The target is UPF0125 protein F4219_06165, from a Gammaproteobacteria bacterium.

Target sequence: MRVNVVYAVVGQAWEVDLECPTGTRVIEAVELALEENEFKEVELKGEETFAVWNEVVRRSHVLQDGDRLEILRDLVVSPMERRRMYAKLNKPDPD

Starting binder: SEEIREVIQEALERVEEVERVVDDKLFVNGVLQLRSYYASPDGDPEAIKGQVERILKRYERIEERQGDLPKEMREMGELLEKLYRLAEEEAQ

Here is the predicted structure of the unmutated complex.
């Protein structure tokens, strides 16, 4: 089963194609990707979320052949800063 | 193509200002991931089109949730629509 794993930050992106067993879960594929030379510079905080084809998935999600597994970087702007921004635009908080 | 790479580069340069005005991980990460597509020597225009389409669908969901979007977000939407058209032309 072939799965593509991607992680992107400002200024850099890492990507690897994995051959993994049928029934491999998201967290298992992430661990495999982190062992690849393409991901040698990647350091994850452990609080990242995951998506497959731009749809959020859980760590236990079972991957399918041809999936693009996306490790999602956390956003850098706090919820409080966004609330202040929406207050300046005279709009309600989108929460 | 060179034009596709230039549009991707511009989107990536603007993503930090977009991140300041949008609270949506899927959208921001989707734009960041565009870098992975143009790193290939002969980038795949169909793959780029697919990724941009997914980002634009996410854009629409944000717009439905929030209504009027900040200038930075609307300008990113215009870049993404241009990128979609360019990728579509090369895929055909």
């Amino acid at each position: 089963m072939r799965v593509n794993v991607v992680y992107a930050v400002v200024g850099q992106a890492w990507e690897v194609d994995l051959e993994c067993p049928t029934g491999t879960r998201v967290i298992e594929a992430v661990e495999l990707a982190l062992e690849e030379n393409e991901f040698k510079e990647v350091e994850l905080k452990g609080e990242e979320t995951f998506a497959v084809w731009n749809e959020v998935v859980r760590r236990s999600h079972v991957l399918q052949d041809g999936d693009r597994l996306e490790i999602l970087r956390d956003l850098v702007v706090s919820p409080m800063e966004r609330r202040r921004m929406y207050a300046k635009l005279n709009k309600p908080d989108p929460d | 193509s060179e034009e596709i790479r230039e549009v991707i580069q511009e989107a990536l340069e603007r993503v930090e200002e977009v991140e300041r005005v949008v609270d949506d991980k899927l959208f921001v990460n989707g734009v960041l991931q565009l870098r992975s597509y143009y790193a290939s020597p002969d980038g795949d225009p169909e793959a780029i089109k697919g990724q941009v389409e997914r980002i634009l669908k996410r854009y629409e969901r944000i717009e439905e949730r929030q209504g009027d979007l900040p200038k930075e977000m609307r300008e990113m939407g215009e870049l993404l629509e241009k990128l979609y058209r360019l990728a579509e032309e090369e895929a055909q």

All complexes here are modelled, so structures and binding outcomes alike are predictions, not measurements.

## Trial 1: L26N, D68S

Q: Binder L26 (helix 2) packs against target N54 and V56, and the backbone of binder loop residue D68 hydrogen-bonds to target K91. How does affinity compare after L26N and D68S?

A: It is predicted to be lower. N26 only grazes the target and S68 has no steady contact. Either loss could be responsible.

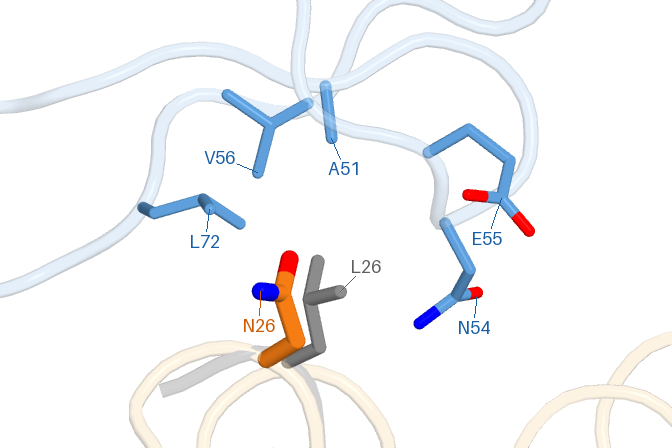
L26N near target N54, V56 and L72, with the old side chain gray, the new one orange and target residues blue. Dashes in these pictures mark polar contacts in a single prediction; the discussion ignores those that don't recur across predictions.

## Trial 2: D23P, S36V

Q: Binder loop residue D23 salt-bridges to target R82, and S36 (helix 2) hydrogen-bonds to target E15 and R68. Do D23P and S36V bring a penalty or a bonus?

A: A large predicted penalty. The binder finds no reliable placement, so contacts cannot explain why.

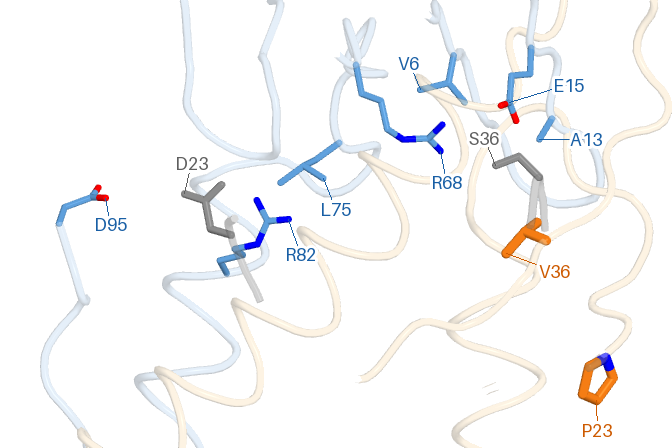
D23P and S36V overlaid on the earlier pose, near target E15, R68 and R82.

## Trial 3: N29W, R54Y

Q: Binder N29 (helix 2) touches target L72 and hydrogen-bonds to the R73 backbone, while binder R54 (helix 3) contacts target W53 and N54. N29W with R54Y: gain, loss or wash?

A: A large predicted loss. W29 keeps the hydrogen bond and reaches target T49 and L75, but Y54 leaves W53 and the binder shifts. The rings may fit poorly.

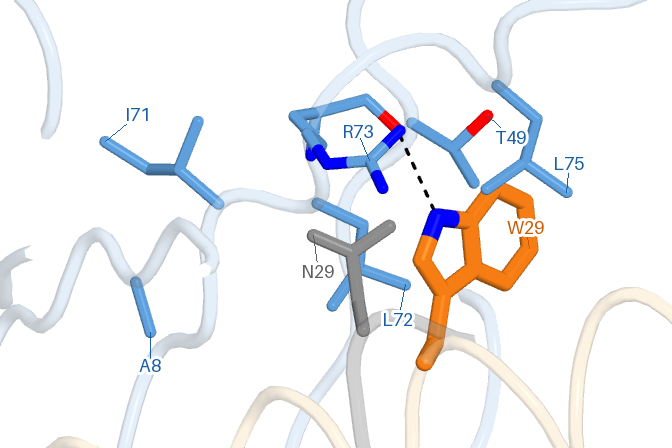
N29W near target T49, L72, R73 and L75.

## Trial 4: D23P, K25Q

Q: Binder D23 pairs with target R82 but lies near the like-charged D95. Binder K25 (helix 2) salt-bridges to target D74 and touches L75. Do D23P and K25Q make a stronger partner?

A: Yes, a stronger one is predicted, and it becomes the working design. P23 rests against target R82, M85 and Y86, while Q25 touches L72 and L75 and hydrogen-bonds to the R73 backbone. Together, these contacts seem to outweigh two exposed salt bridges.

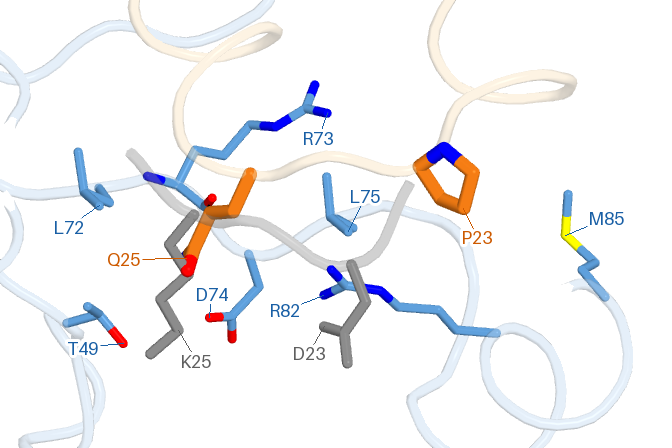
D23P and K25Q near target L72, R73, L75, R82 and M85.

## Trial 5: V21T, R58Y

Q: Binder V21 (helix 1) grazes target M85, and R58 (helix 3) grazes target N54. Is binding better or worse after V21T and R58Y?

A: Much worse, the model predicts. T21 has no steady contact, while Y58 packs against target N54 and hydrogen-bonds to its backbone. These contacts do not explain the drop.

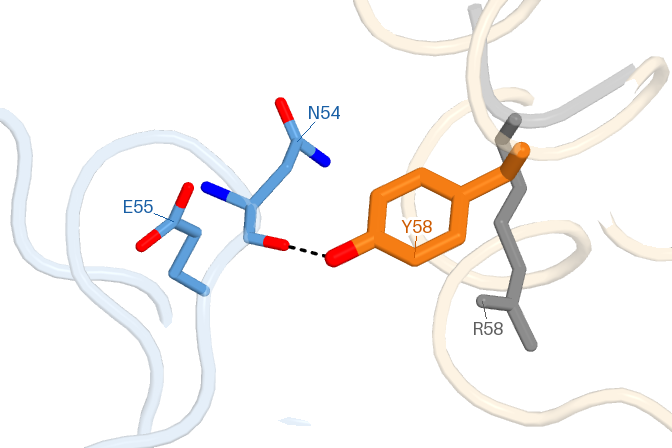
R58Y near target N54 and E55.

## Trial 6: R35E, Q66M

Q: Binder R35 (helix 2) lies against target G11, Q12 and A13, and the backbone of Q66 (helix 3) hydrogen-bonds to target K91. How does affinity compare with R35E and Q66M?

A: Predicted affinity is roughly unchanged, and neither mutation is kept. E35 touches the same residues, and M66 packs against target Y86, L89 and K91. Position 35 may not need positive charge, though the two effects could cancel.

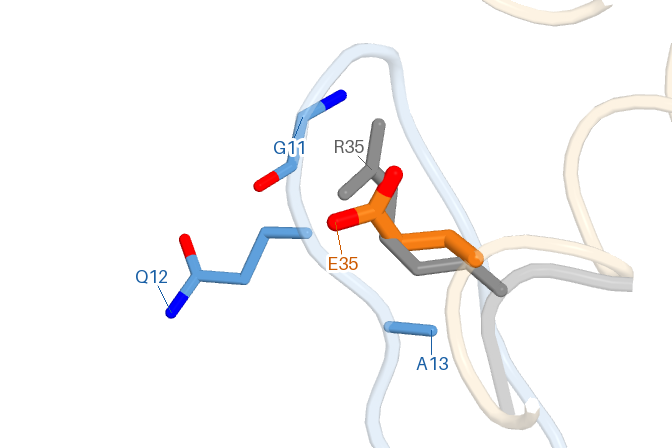
R35E near target G11, Q12 and A13.

## Trial 7: S36V

Q: Binder S36 hydrogen-bonds to target E15 and R68. Is there a penalty or a bonus from S36V alone?

A: A large predicted penalty, with no dependable pose. Valine lacks serine's hydroxyl, which this version of the binder may need to settle in place.

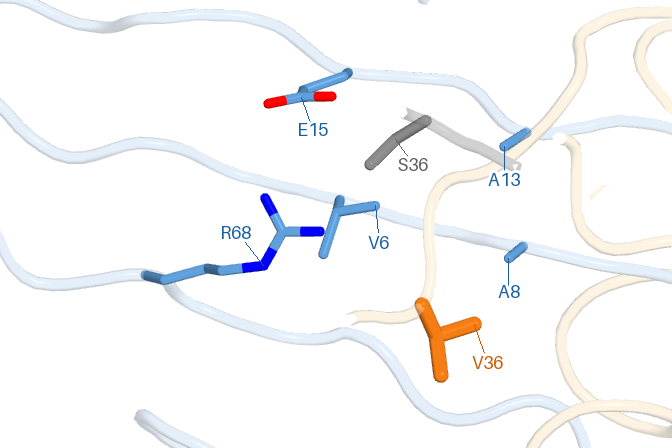
S36V overlaid on the earlier pose, near target E15 and R68.

## Trial 8: E19I, Q51L

Q: Binder E19 (helix 1) salt-bridges to target R73, hydrogen-bonds to the V76 backbone and touches L75 and V76. Binder Q51 (helix 3) grazes target R68. E19I with Q51L: gain, loss or wash?

A: A large predicted loss. I19 touches only target L75, while L51 still grazes R68. The missing carboxylate is the likelier cause.

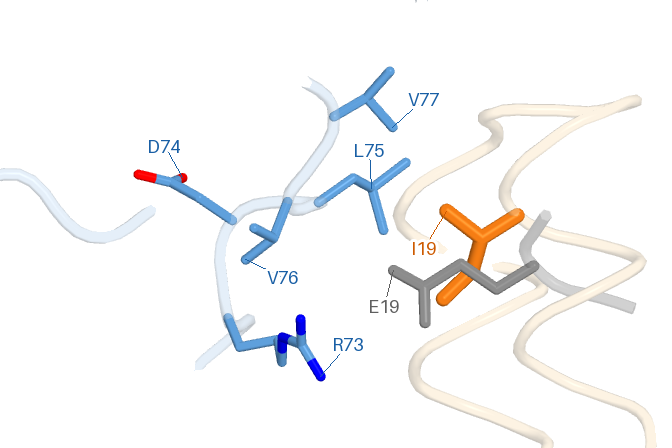
E19I near target R73, L75 and V76.

## Trial 9: E19L, Q66V

Q: Binder E19 bonds to target R73 and V76, and Q66 to target K91. Do E19L and Q66V make a stronger partner?

A: No, a much weaker one is predicted. L19 keeps only target L75, and V66 touches L89. Nonpolar packing seems unable to replace glutamate's bonds.

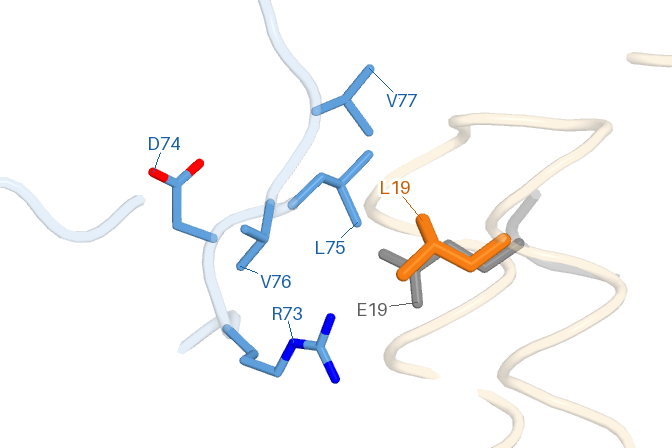
E19L near target R73, L75 and V76.

## Trial 10: E19M, G30L

Q: Binder E19 engages target R73, L75 and V76, while G30 (helix 2) just brushes target N54. Is binding better or worse after E19M and G30L?

A: Far worse, by prediction, with no reliable placement. L30 might crowd the interface, but the repeated losses point to E19, although it is never changed alone.

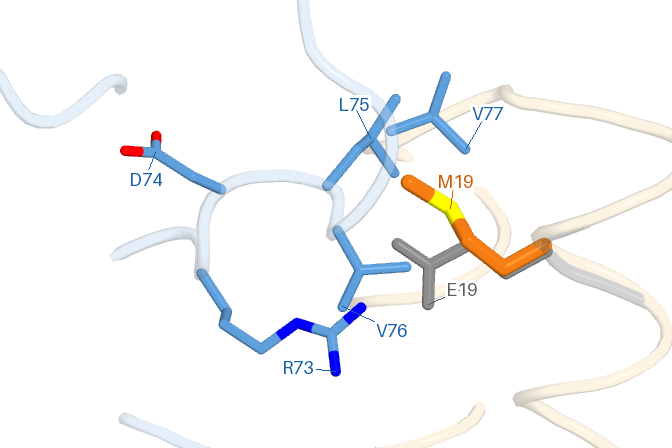
E19M overlaid on the earlier pose, near target R73, L75 and V76.

## Trial 11: R20W, Q33Y

Q: Binder R20 (helix 1) grazes target M85, and Q33 (helix 2) packs against target strand residues V6 and E70. How does affinity compare with R20W and Q33Y?

A: It is predicted to be much lower. W20 reaches target V77, and Y33 adds Y7, A8, L72 and a hydrogen bond to the I71 backbone. The extra contacts leave the drop unexplained.

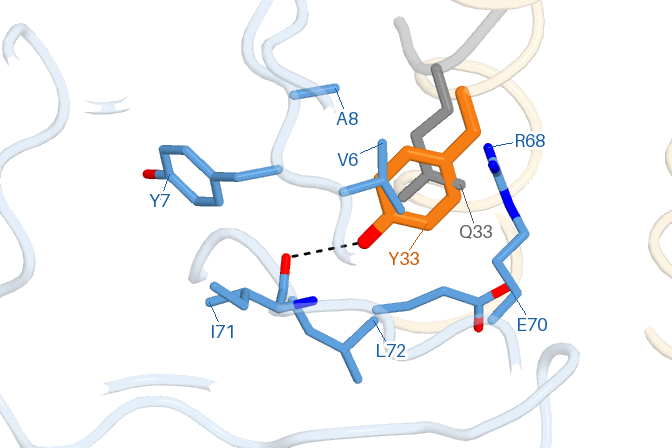
Q33Y near target V6, A8, E70, I71 and L72.

## Trial 12: L32A

Q: Binder L32 (helix 2) packs against target A8, V9, V10 and R73. Does L32A carry a penalty or a bonus?

A: A predicted penalty. A32 only brushes target A8, and is probably too short to cover this largely hydrophobic patch.

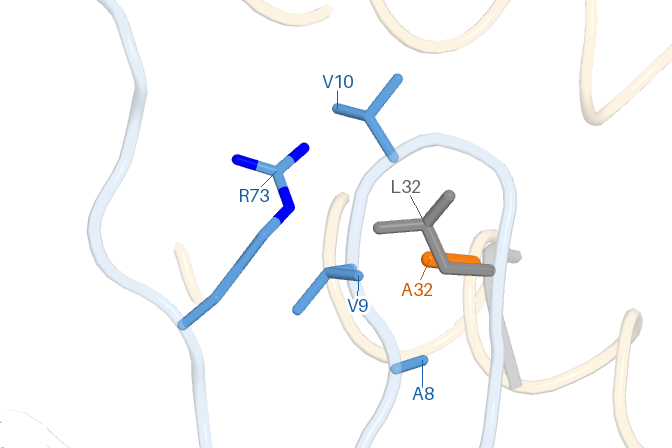
L32A near target A8, V9, V10 and R73.

## Trial 13: N29D

Q: Binder N29 touches target L72 and R73 and hydrogen-bonds to the R73 backbone. N29D: gain, loss or wash?

A: A large predicted loss. D29 still touches L72 but loses the hydrogen bond and sits near target E70. Aspartate resembles asparagine in shape, so its negative charge and missing amide donor are the likely problems.

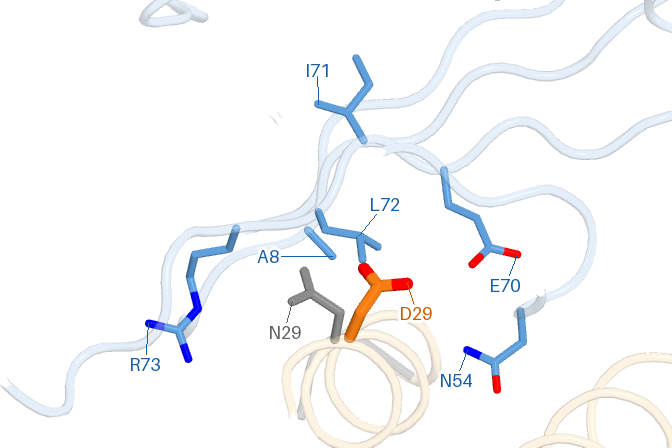
N29D near target E70, L72 and R73.

## Trial 14: L32A, R58D

Q: Binder L32 covers target A8, V9, V10 and R73, while R58 grazes target N54. Do L32A and R58D make a stronger partner?

A: No, a weaker one is predicted. D58 hydrogen-bonds to target N54, but binder R61 loses its salt bridge to target E55, and A32 again barely reaches A8. Losing the leucine could account for the result by itself.

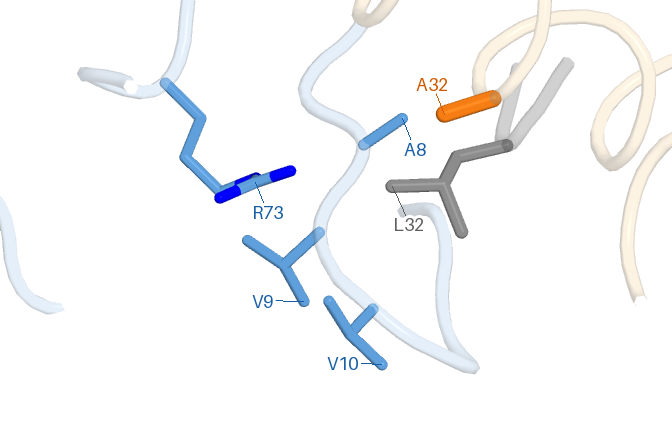
L32A near target A8, V9, V10 and R73.

## Trial 15: Q25L, R35Q

Q: Binder Q25 touches target L72 and L75 and hydrogen-bonds to the R73 backbone, while R35 lies against target G11, Q12 and A13. Is binding better or worse after Q25L and R35Q?

A: Better, the model predicts, and both join the working design. L25 packs against target T49, L72 and L75, and Q35 hydrogen-bonds to the backbone of V9, G11 and Q12. Leucine plausibly suits the nonpolar patch and an amide the exposed backbone, but their contributions cannot be separated.

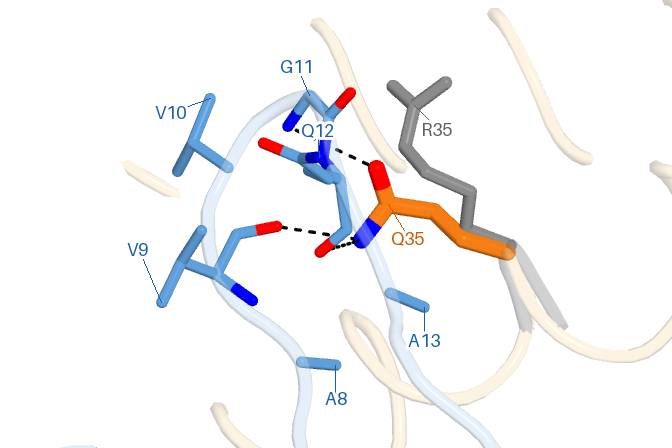
R35Q near target V9, G11 and Q12.

## Trial 16: S36V

Q: Binder S36 now hydrogen-bonds only to target R68. How does affinity compare when S36V joins L25 and Q35?

A: Predicted affinity is higher, and the mutation is kept. V36 packs against target E15, while binder R58 gains hydrogen bonds to target N54 and a salt bridge to E55. This reverses trials 2 and 7, perhaps because L25 and Q35 now hold helix 2 well enough to spare the hydroxyl.

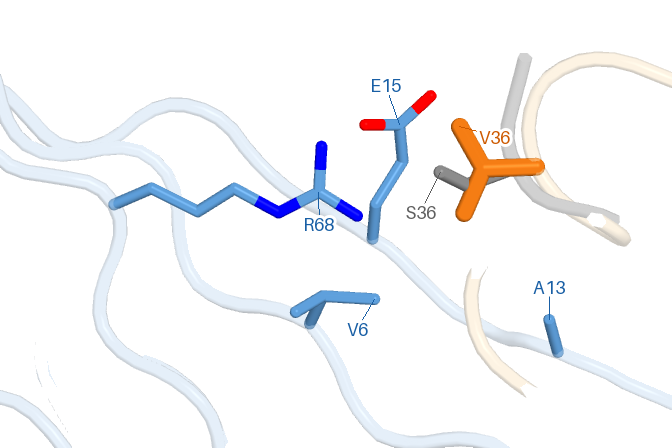
S36V near target A13, E15 and R68.

## What this target wants

The best design carries D23P, K25L, R35Q and S36V. It has a confidently modelled interface and is predicted to bind far better than the start.

Final binder: SEEIREVIQEALERVEEVERVVPDLLFVNGVLQLQVYYASPDGDPEAIKGQVERILKRYERIEERQGDLPKEMREMGELLEKLYRLAEEEAQ

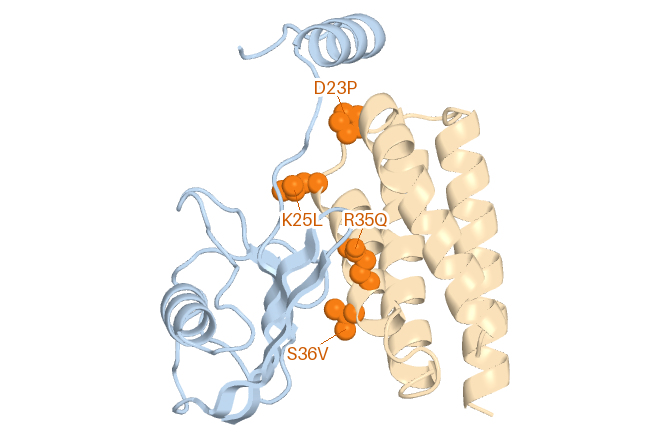
The final complex, target pale blue and binder pale orange, with side chains that differ from the start as orange spheres.

The predictions favor an interface centred on binder helix 2: a small neutral amide at 29 for the target R73 backbone, and leucine at 32 over target A8, V9 and V10. Glutamate at 19 appears to anchor helix 1 to target R73 and V76.

With support only from paired mutations, they also favor proline at 23 against target M85, leucine at 25 against L72 and L75, and glutamine at 35 along the V9–Q12 backbone. Valine at 36 is favored only once L25 and Q35 are present. Binder L26 and helix 3 arginines 54, 58 and 61 cover target W53 through V56.

The predictions disfavor nonpolar residues at 19, negative charge at 29 and shrinking L32. Every variant that introduces an aromatic ring also fares much worse, even when it gains contacts.